The surface that the binder covers is mostly helical, a stretch of hydrophobic side chains edged by charged residues and loops. It belongs to a DUF1836 domain-containing protein from Clostridiaceae, and the design laid against it is a 64-residue minibinder that makes contact through two helices. All structures and changes in binding described here are computed, not measured.

Target sequence: MSPMSEGTAHPIPLQHLPDYDLFLSQVTDLFQEWFPKEHLTSHVIQNYIRSEILTKPVRGRKRGYTRMHIIQLVLLCYMRPILTAEEIKAVFALAFNDINQQEDDIITWEEAYELFLKAYEAAKDSGGFEAQREDELIQDSLGVLKVRSADQTAIRQFIEVLILVTRASAQKARAQQILSRAPSGKASLLRP

Starting design, which is the current lead until a variant outperforms it: MTKEEAMKLVAELAKEEEEIMKYYEAKAKATGSKIAKKIYYSIYFMAELAKDELLFIYDELEDQ

Predicted complex (target, then binder):
Amino acid sequence: MSPMSEGTAHPIPLQHLPDYDLFLSQVTDLFQEWFPKEHLTSHVIQNYIRSEILTKPVRGRKRGYTRMHIIQLVLLCYMRPILTAEEIKAVFALAFNDINQQEDDIITWEEAYELFLKAYEAAKDSGGFEAQREDELIQDSLGVLKVRSADQTAIRQFIEVLILVTRASAQKARAQQILSRAPSGKASLLRP
Amino acid sequence: MTKEEAMKLVAELAKEEEEIMKYYEAKAKATGSKIAKKIYYSIYFMAELAKDELLFIYDELEDQ
Repeated sequence: MSPMSEGTAHPIPLQHLPDYDLFLSQVTDLFQEWFPKEHLTSHVIQNYIRSEILTKPVRGRKRGYTRMHIIQLVLLCYMRPILTAEEIKAVFALAFNDINQQEDDIITWEEAYELFLKAYEAAKDSGGFEAQREDELIQDSLGVLKVRSADQTAIRQFIEVLILVTRASAQKARAQQILSRAPSGKASLLRP
Repeated sequence: MTKEEAMKLVAELAKEEEEIMKYYEAKAKATGSKIAKKIYYSIYFMAELAKDELLFIYDELEDQ
């Protein structure tokens, strides 16, 4: 069962993402299983590359898609239902500047993914109603990342968007559970 | 769980969704960030959808 497709699914932990390099076809197969509703085809992936939203695959290798690319695509799948591709590109630029030049990165993609996971878990626990908790998550994240003063405004904005995307994703999952009357959480109490 | 207990739980869940709606509507109106505003309203509308379904469930339980 895809951990991303229904109800009580949790985003895949970082250690459960592939830690080996992939062919494009393996990436599309994986995301068809993980995010079937997104219909992430090779054409879509290549459009993201052309638009500089997704990092180019490693040059000169058939298995050119690394864990970094998988993280980018997972985040894209959570953001795309809410944000346009251009908006996502702008968000990624806050932390990563030119996505095809890693020396410009303010944080790593693994750091971004861990923030996303932490924010997602917090959102599921709270039901999305946490004004003070959002600010606390932002401050805690800034403290852990220890970014330079010059970068803090951009990274704060990036973290804020990640947190809000997790809140929206959690609320969507909650609404879907209620609408389907699926056996999960509080909603399962309402089925015969 | 009794019918009355189920109806109380559903009403409490619907009230929670309404509080989420109020909070995120206020955030959406206050922010100067176009991206944040878009996400705040997305959360608001998902909560409204959930609230409306919970109210339908409440009515169904009442009719049993």

E17->A/E60->A, compared with the current lead, is predicted to reduce affinity for the target sharply. In the lead, E17 on helix 1 hydrogen-bonds to target Q171 and forms a salt bridge with R174, while E60 on helix 2 pairs with target R181. Alanine can do neither, and the variant has no reliable docking position. At least one of these carboxylates probably matters.

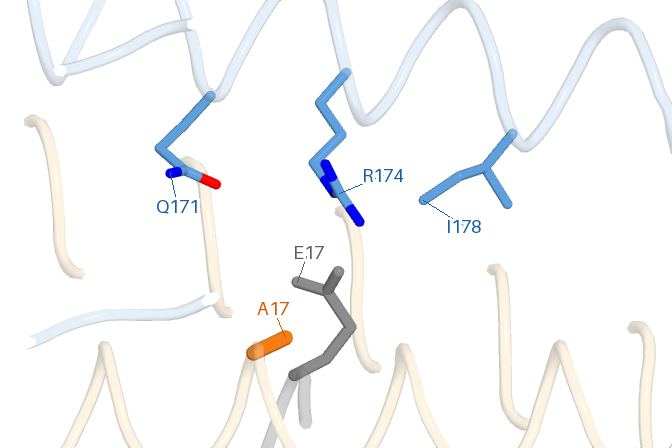
E17->A near target Q171, R174 and I178, with the old side chain gray, the new one orange and target residues blue. Only one of the repeated predictions is pictured each time, with dashes for its possible hydrogen bonds; the discussion ignores those that don't recur across predictions.

According to the prediction, Y24->F/A50->R makes the binder much worse at holding the target. Phenylalanine lacks the hydroxyl with which Y24 can bond to target E134 and the G128 backbone, and arginine adds bulk where the small A50 meets target A175. Crowding there is plausible, but the variant cannot be placed with confidence and neither replacement is isolated.

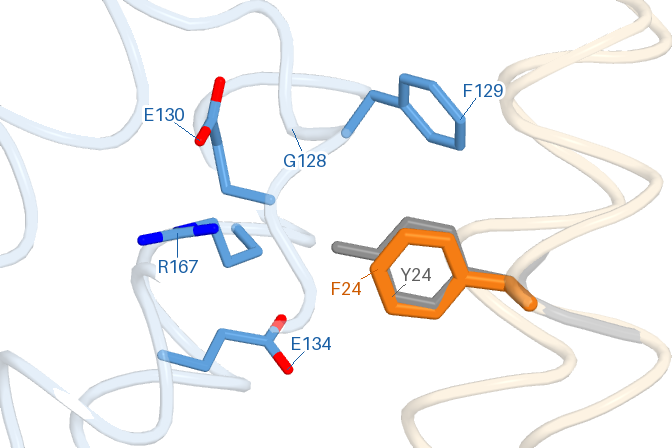
Y24->F overlaid on the lead's pose, with target G128, F129, E134 and R167.

Modeling suggests that, upon I20->N/I43->Q, the binder loses much of its affinity. Binder I43 rests against target R167, A168 and Q171, whereas I20 only grazes target F129, Q171 and R174. No convincing complex forms with the two amides, perhaps because polar groups are costly to bury here.

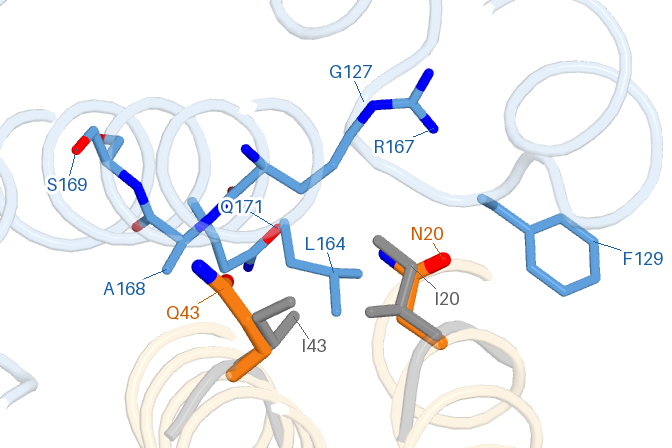
I20->N/I43->Q overlaid on the lead's pose, with target F129, R167, A168 and Q171.

In silico, L49->E/E60->K should lower affinity greatly. Binder L49 only brushes target L179, but E60 forms a salt bridge with target R181, which lysine would be expected to repel. This is a reasonable explanation, although the variant's placement is uncertain and the new charge at position 49 may contribute.

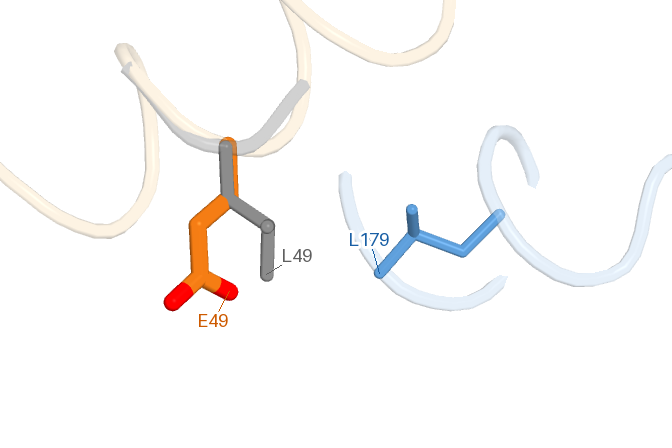
L49->E overlaid on the lead's pose, beside target L179.

Following Y23->A, the modeled complex shows severely impaired binding. This helix 1 tyrosine lies against target F129 and A131 and hydrogen-bonds to the A131 backbone. Cutting it to a methyl group is enough to leave the docking unresolved, which suggests that it is an anchor.

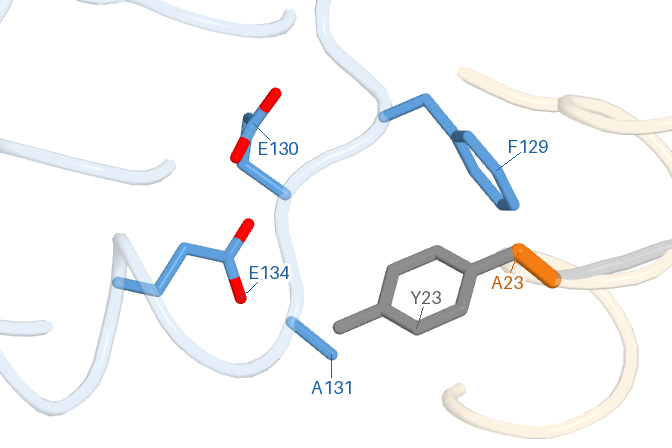
Y23->A overlaid on the lead's pose, with target F129, A131 and E134.

Calculations indicate that I35->D/S42->K strongly disfavors complex formation. On helix 2, I35 sits against target L83, E87 and V91, and S42 lies at the fringe of target I82. No dependable arrangement emerges for the variant. Aspartate probably fits poorly between hydrophobic residues and another acid, though the lysine may share the blame.

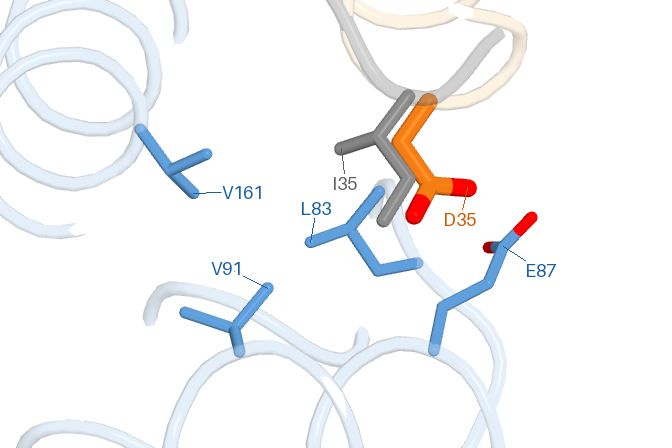
I35->D overlaid on the lead's pose, with target L83, E87, V91 and V161.

L9->K/I39->L is predicted to enhance affinity relative to the current lead. Position 9 gives up its contact with target L189. Position 39 keeps target I82 and L164 and trades L83 for V161 and V165, so leucine, which branches farther from the backbone, may fit this hydrophobic patch better. Elsewhere, binder K38, S42 and L49 gain packing against target L83, I82 and A175 respectively, while binder E16 loses its salt bridge to R174. Both replacements enter the lead, their separate contributions unknown.

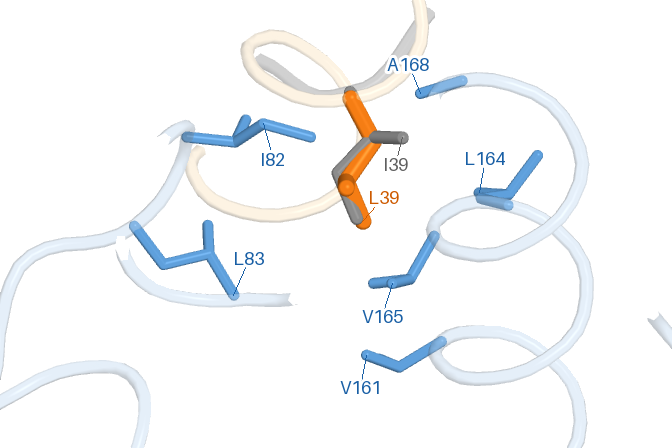
I39->L among target I82, L83, V161, L164 and V165.

According to the prediction, I20->A/I43->A leaves the binder far less able to hold the target. Position 20 keeps target F129 but loses Q171, and position 43 loses target R167 and A168. The binder shifts, gaining polar contacts with target D135 and E160 but losing its E17 hydrogen bond and K38 packing. Together with the earlier amide variant, this suggests a need for hydrophobic bulk at one or both positions.

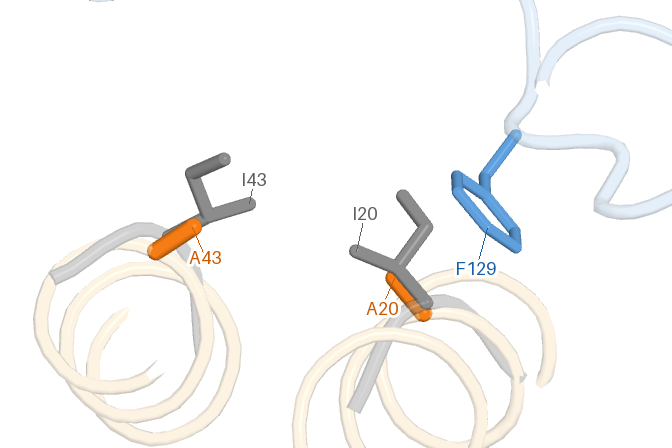
I20->A/I43->A near target F129, with the old binder laid onto the new pose.

Modeling suggests that with V10->L/K38->A the binder loses a great deal of affinity. V10 has no consistent target contact in this lead, whereas K38 lies along target L83 and E87 and forms a salt bridge with the latter. The missing lysine is the likelier cause, but there is no trustworthy model of the bound variant to check.

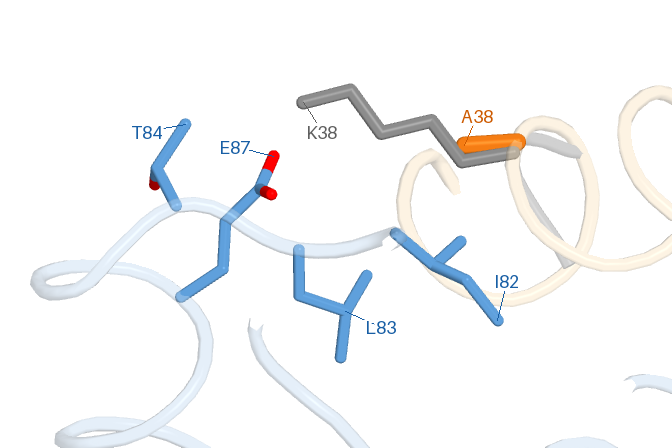
K38->A overlaid on the lead's pose, with target I82, L83, T84 and E87.

In silico, A36->K should raise affinity for the target. The alanine on helix 2 makes no lasting contact, while lysine reaches target E160 and L164 and forms a salt bridge with E160. Its hydrocarbon stem and charged tip appear well matched to a spot where a hydrophobic patch meets an acid. Binder V10 also gains contact with target L190, and K36 joins the current lead.

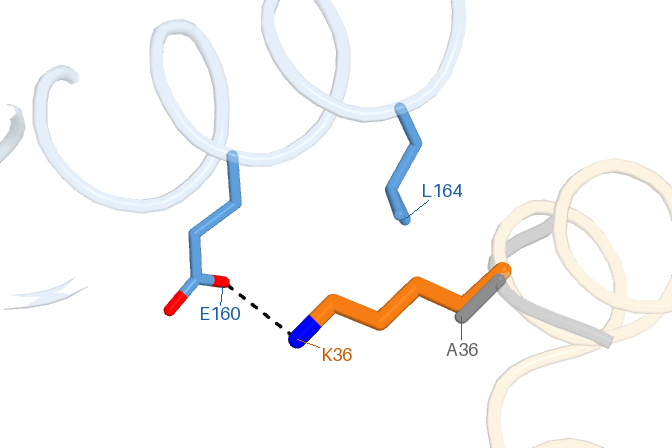
A36->K beside target E160 and L164.

Following K38->D/L39->M, the complex shows much weaker predicted binding. Aspartate puts a negative charge where K38 pairs with target E87, and flexible methionine replaces the leucine nestled among target I82, V161, L164 and V165. The model cannot settle on a bound arrangement, and this pair alone does not show which replacement is responsible.

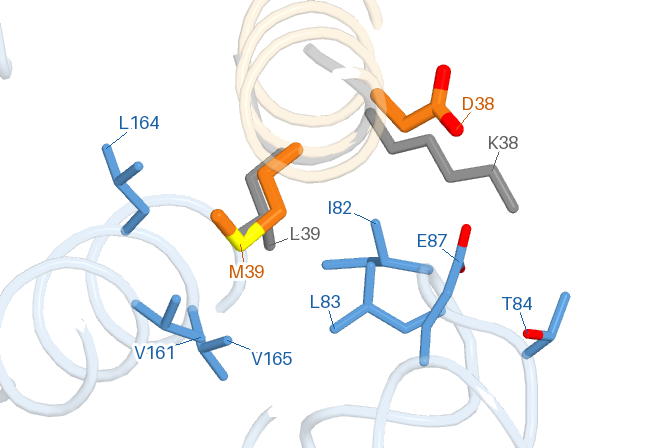
K38->D/L39->M overlaid on the lead's pose, with target I82, E87, V161, L164 and V165.

Calculations indicate that K38->D alone strongly disfavors complex formation. The docking is again unresolved, so this replacement suffices for the previous loss, and the effect of methionine remains unknown. Aspartate, like alanine, is short and cannot pair with target E87, and it probably repels that acid as well.

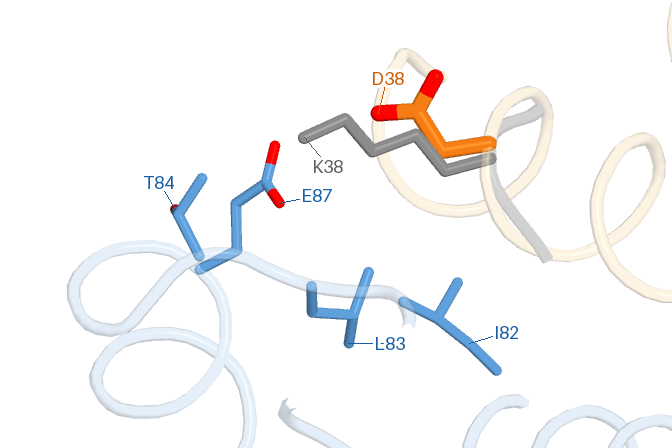
K38->D overlaid on the lead's pose, with target I82, L83, T84 and E87.

L49->K/I57->L, set against the current lead, is predicted to reduce affinity greatly. Binder L49 covers target A175 and L179, but lysine only skims L179. Position 57 moves from target R181 to K186. Both variants with a charge at position 49 fare badly, hinting at a hydrophobic preference, although each carries a second replacement.

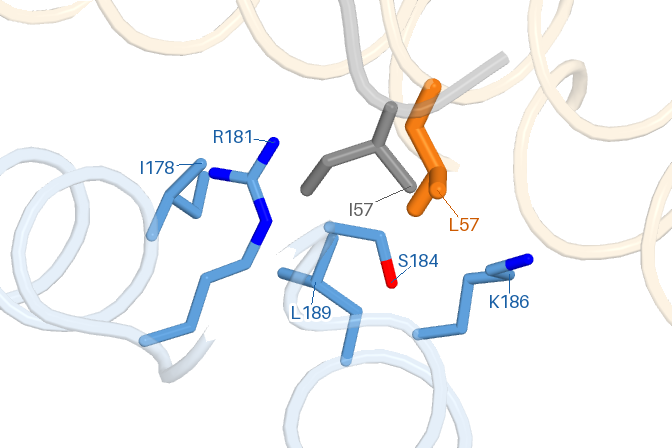
I57->L with target I178, R181, K186 and L189.

According to the prediction, A6->K/M46->Y makes the binder better at holding the target. Tyrosine keeps methionine's contacts with target Q171 and K172 and adds A175, while position 6 goes from no steady contact to a glancing one with target L190. Binder Y24 regains its hydrogen bond to E134, and binder L49 loses its packing against L179. The broad ring seems the likelier source of the gain, though it is not tested alone. Both replacements are carried forward.

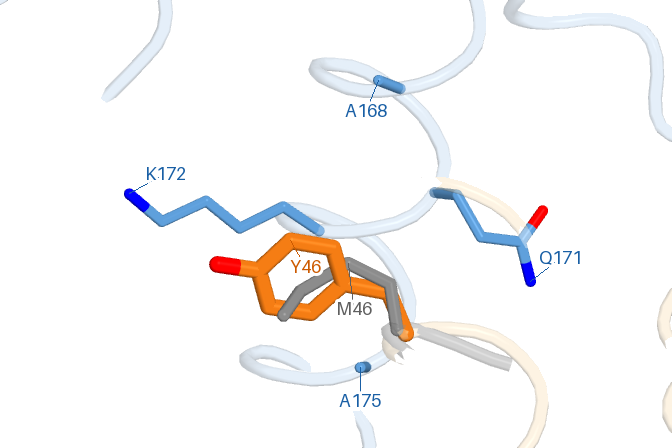
M46->Y with target A168, Q171, K172 and A175.

Modeling suggests that, upon I35->L/E53->L, the binder roughly retains its affinity. Position 35 keeps target E87 and V91 and exchanges L83 for V161. Position 53 still lies against target I178 and L179 but loses its salt bridge to R181. Nearby, binder L39 moves from target I82 to L83, and binder K38 and S42 lose their packing on that loop. Either the bridge is dispensable or the changes offset each other, and the lead stays as it is.

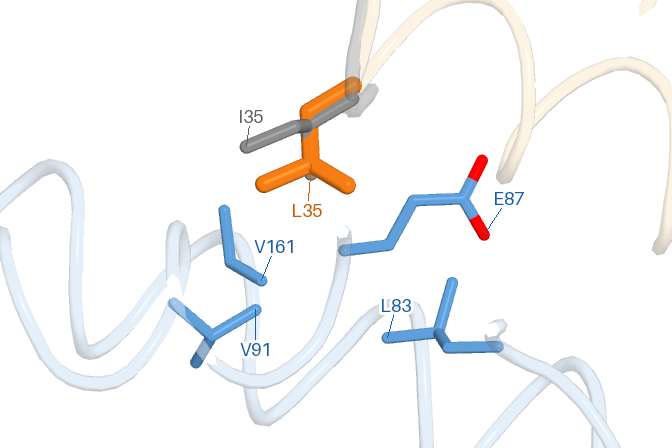
I35->L with target L83, E87, V91 and V161.

In silico, Y24->M should leave affinity about the same. Tyrosine contacts target F129 and R167 and hydrogen-bonds to E134, whereas methionine scarcely reaches R167, and binder I20 also loses F129. The contacts do not explain this tolerance, but it points toward A50->R as the problem in the earlier Y24->F/A50->R pair. The lead keeps its tyrosine.

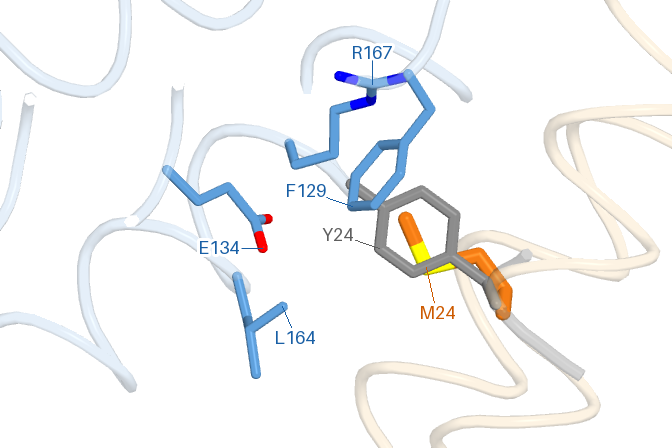
Y24->M with target F129, E134, L164 and R167.

The best design overall carries A6->K/L9->K/A36->K/I39->L/M46->Y. It is predicted to bind far better than the starting design, through a confidently modeled interface.

Final sequence: MTKEEKMKKVAELAKEEEEIMKYYEAKAKATGSKIKKKLYYSIYFYAELAKDELLFIYDELEDQ

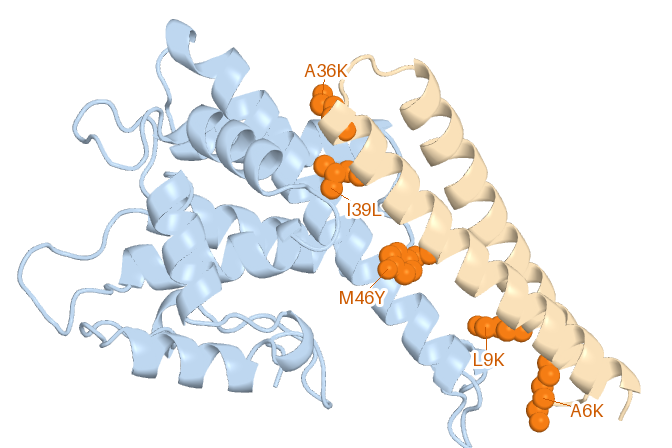
The whole final complex, with the target pale blue, the binder pale orange and side chains that differ from the start as orange spheres.

The predictions most directly favor a binder with tyrosine at 23 against target F129 and A131, and lysines at 36 and 38 facing target E160 and E87. With less certainty, since the evidence comes from paired replacements, they favor leucine at binder position 39, tyrosine at 46, branched hydrophobic side chains at 20, 35, 43 and 49, and acids at 17 and 60 opposite target R174 and R181. Binder positions 24 and 53 appear more forgiving. The models argue against truncating Y23 or making position 38 acidic, and probably against putting charge at 35 or 49, small or polar residues at 20 and 43, or a bulky charged one at 50.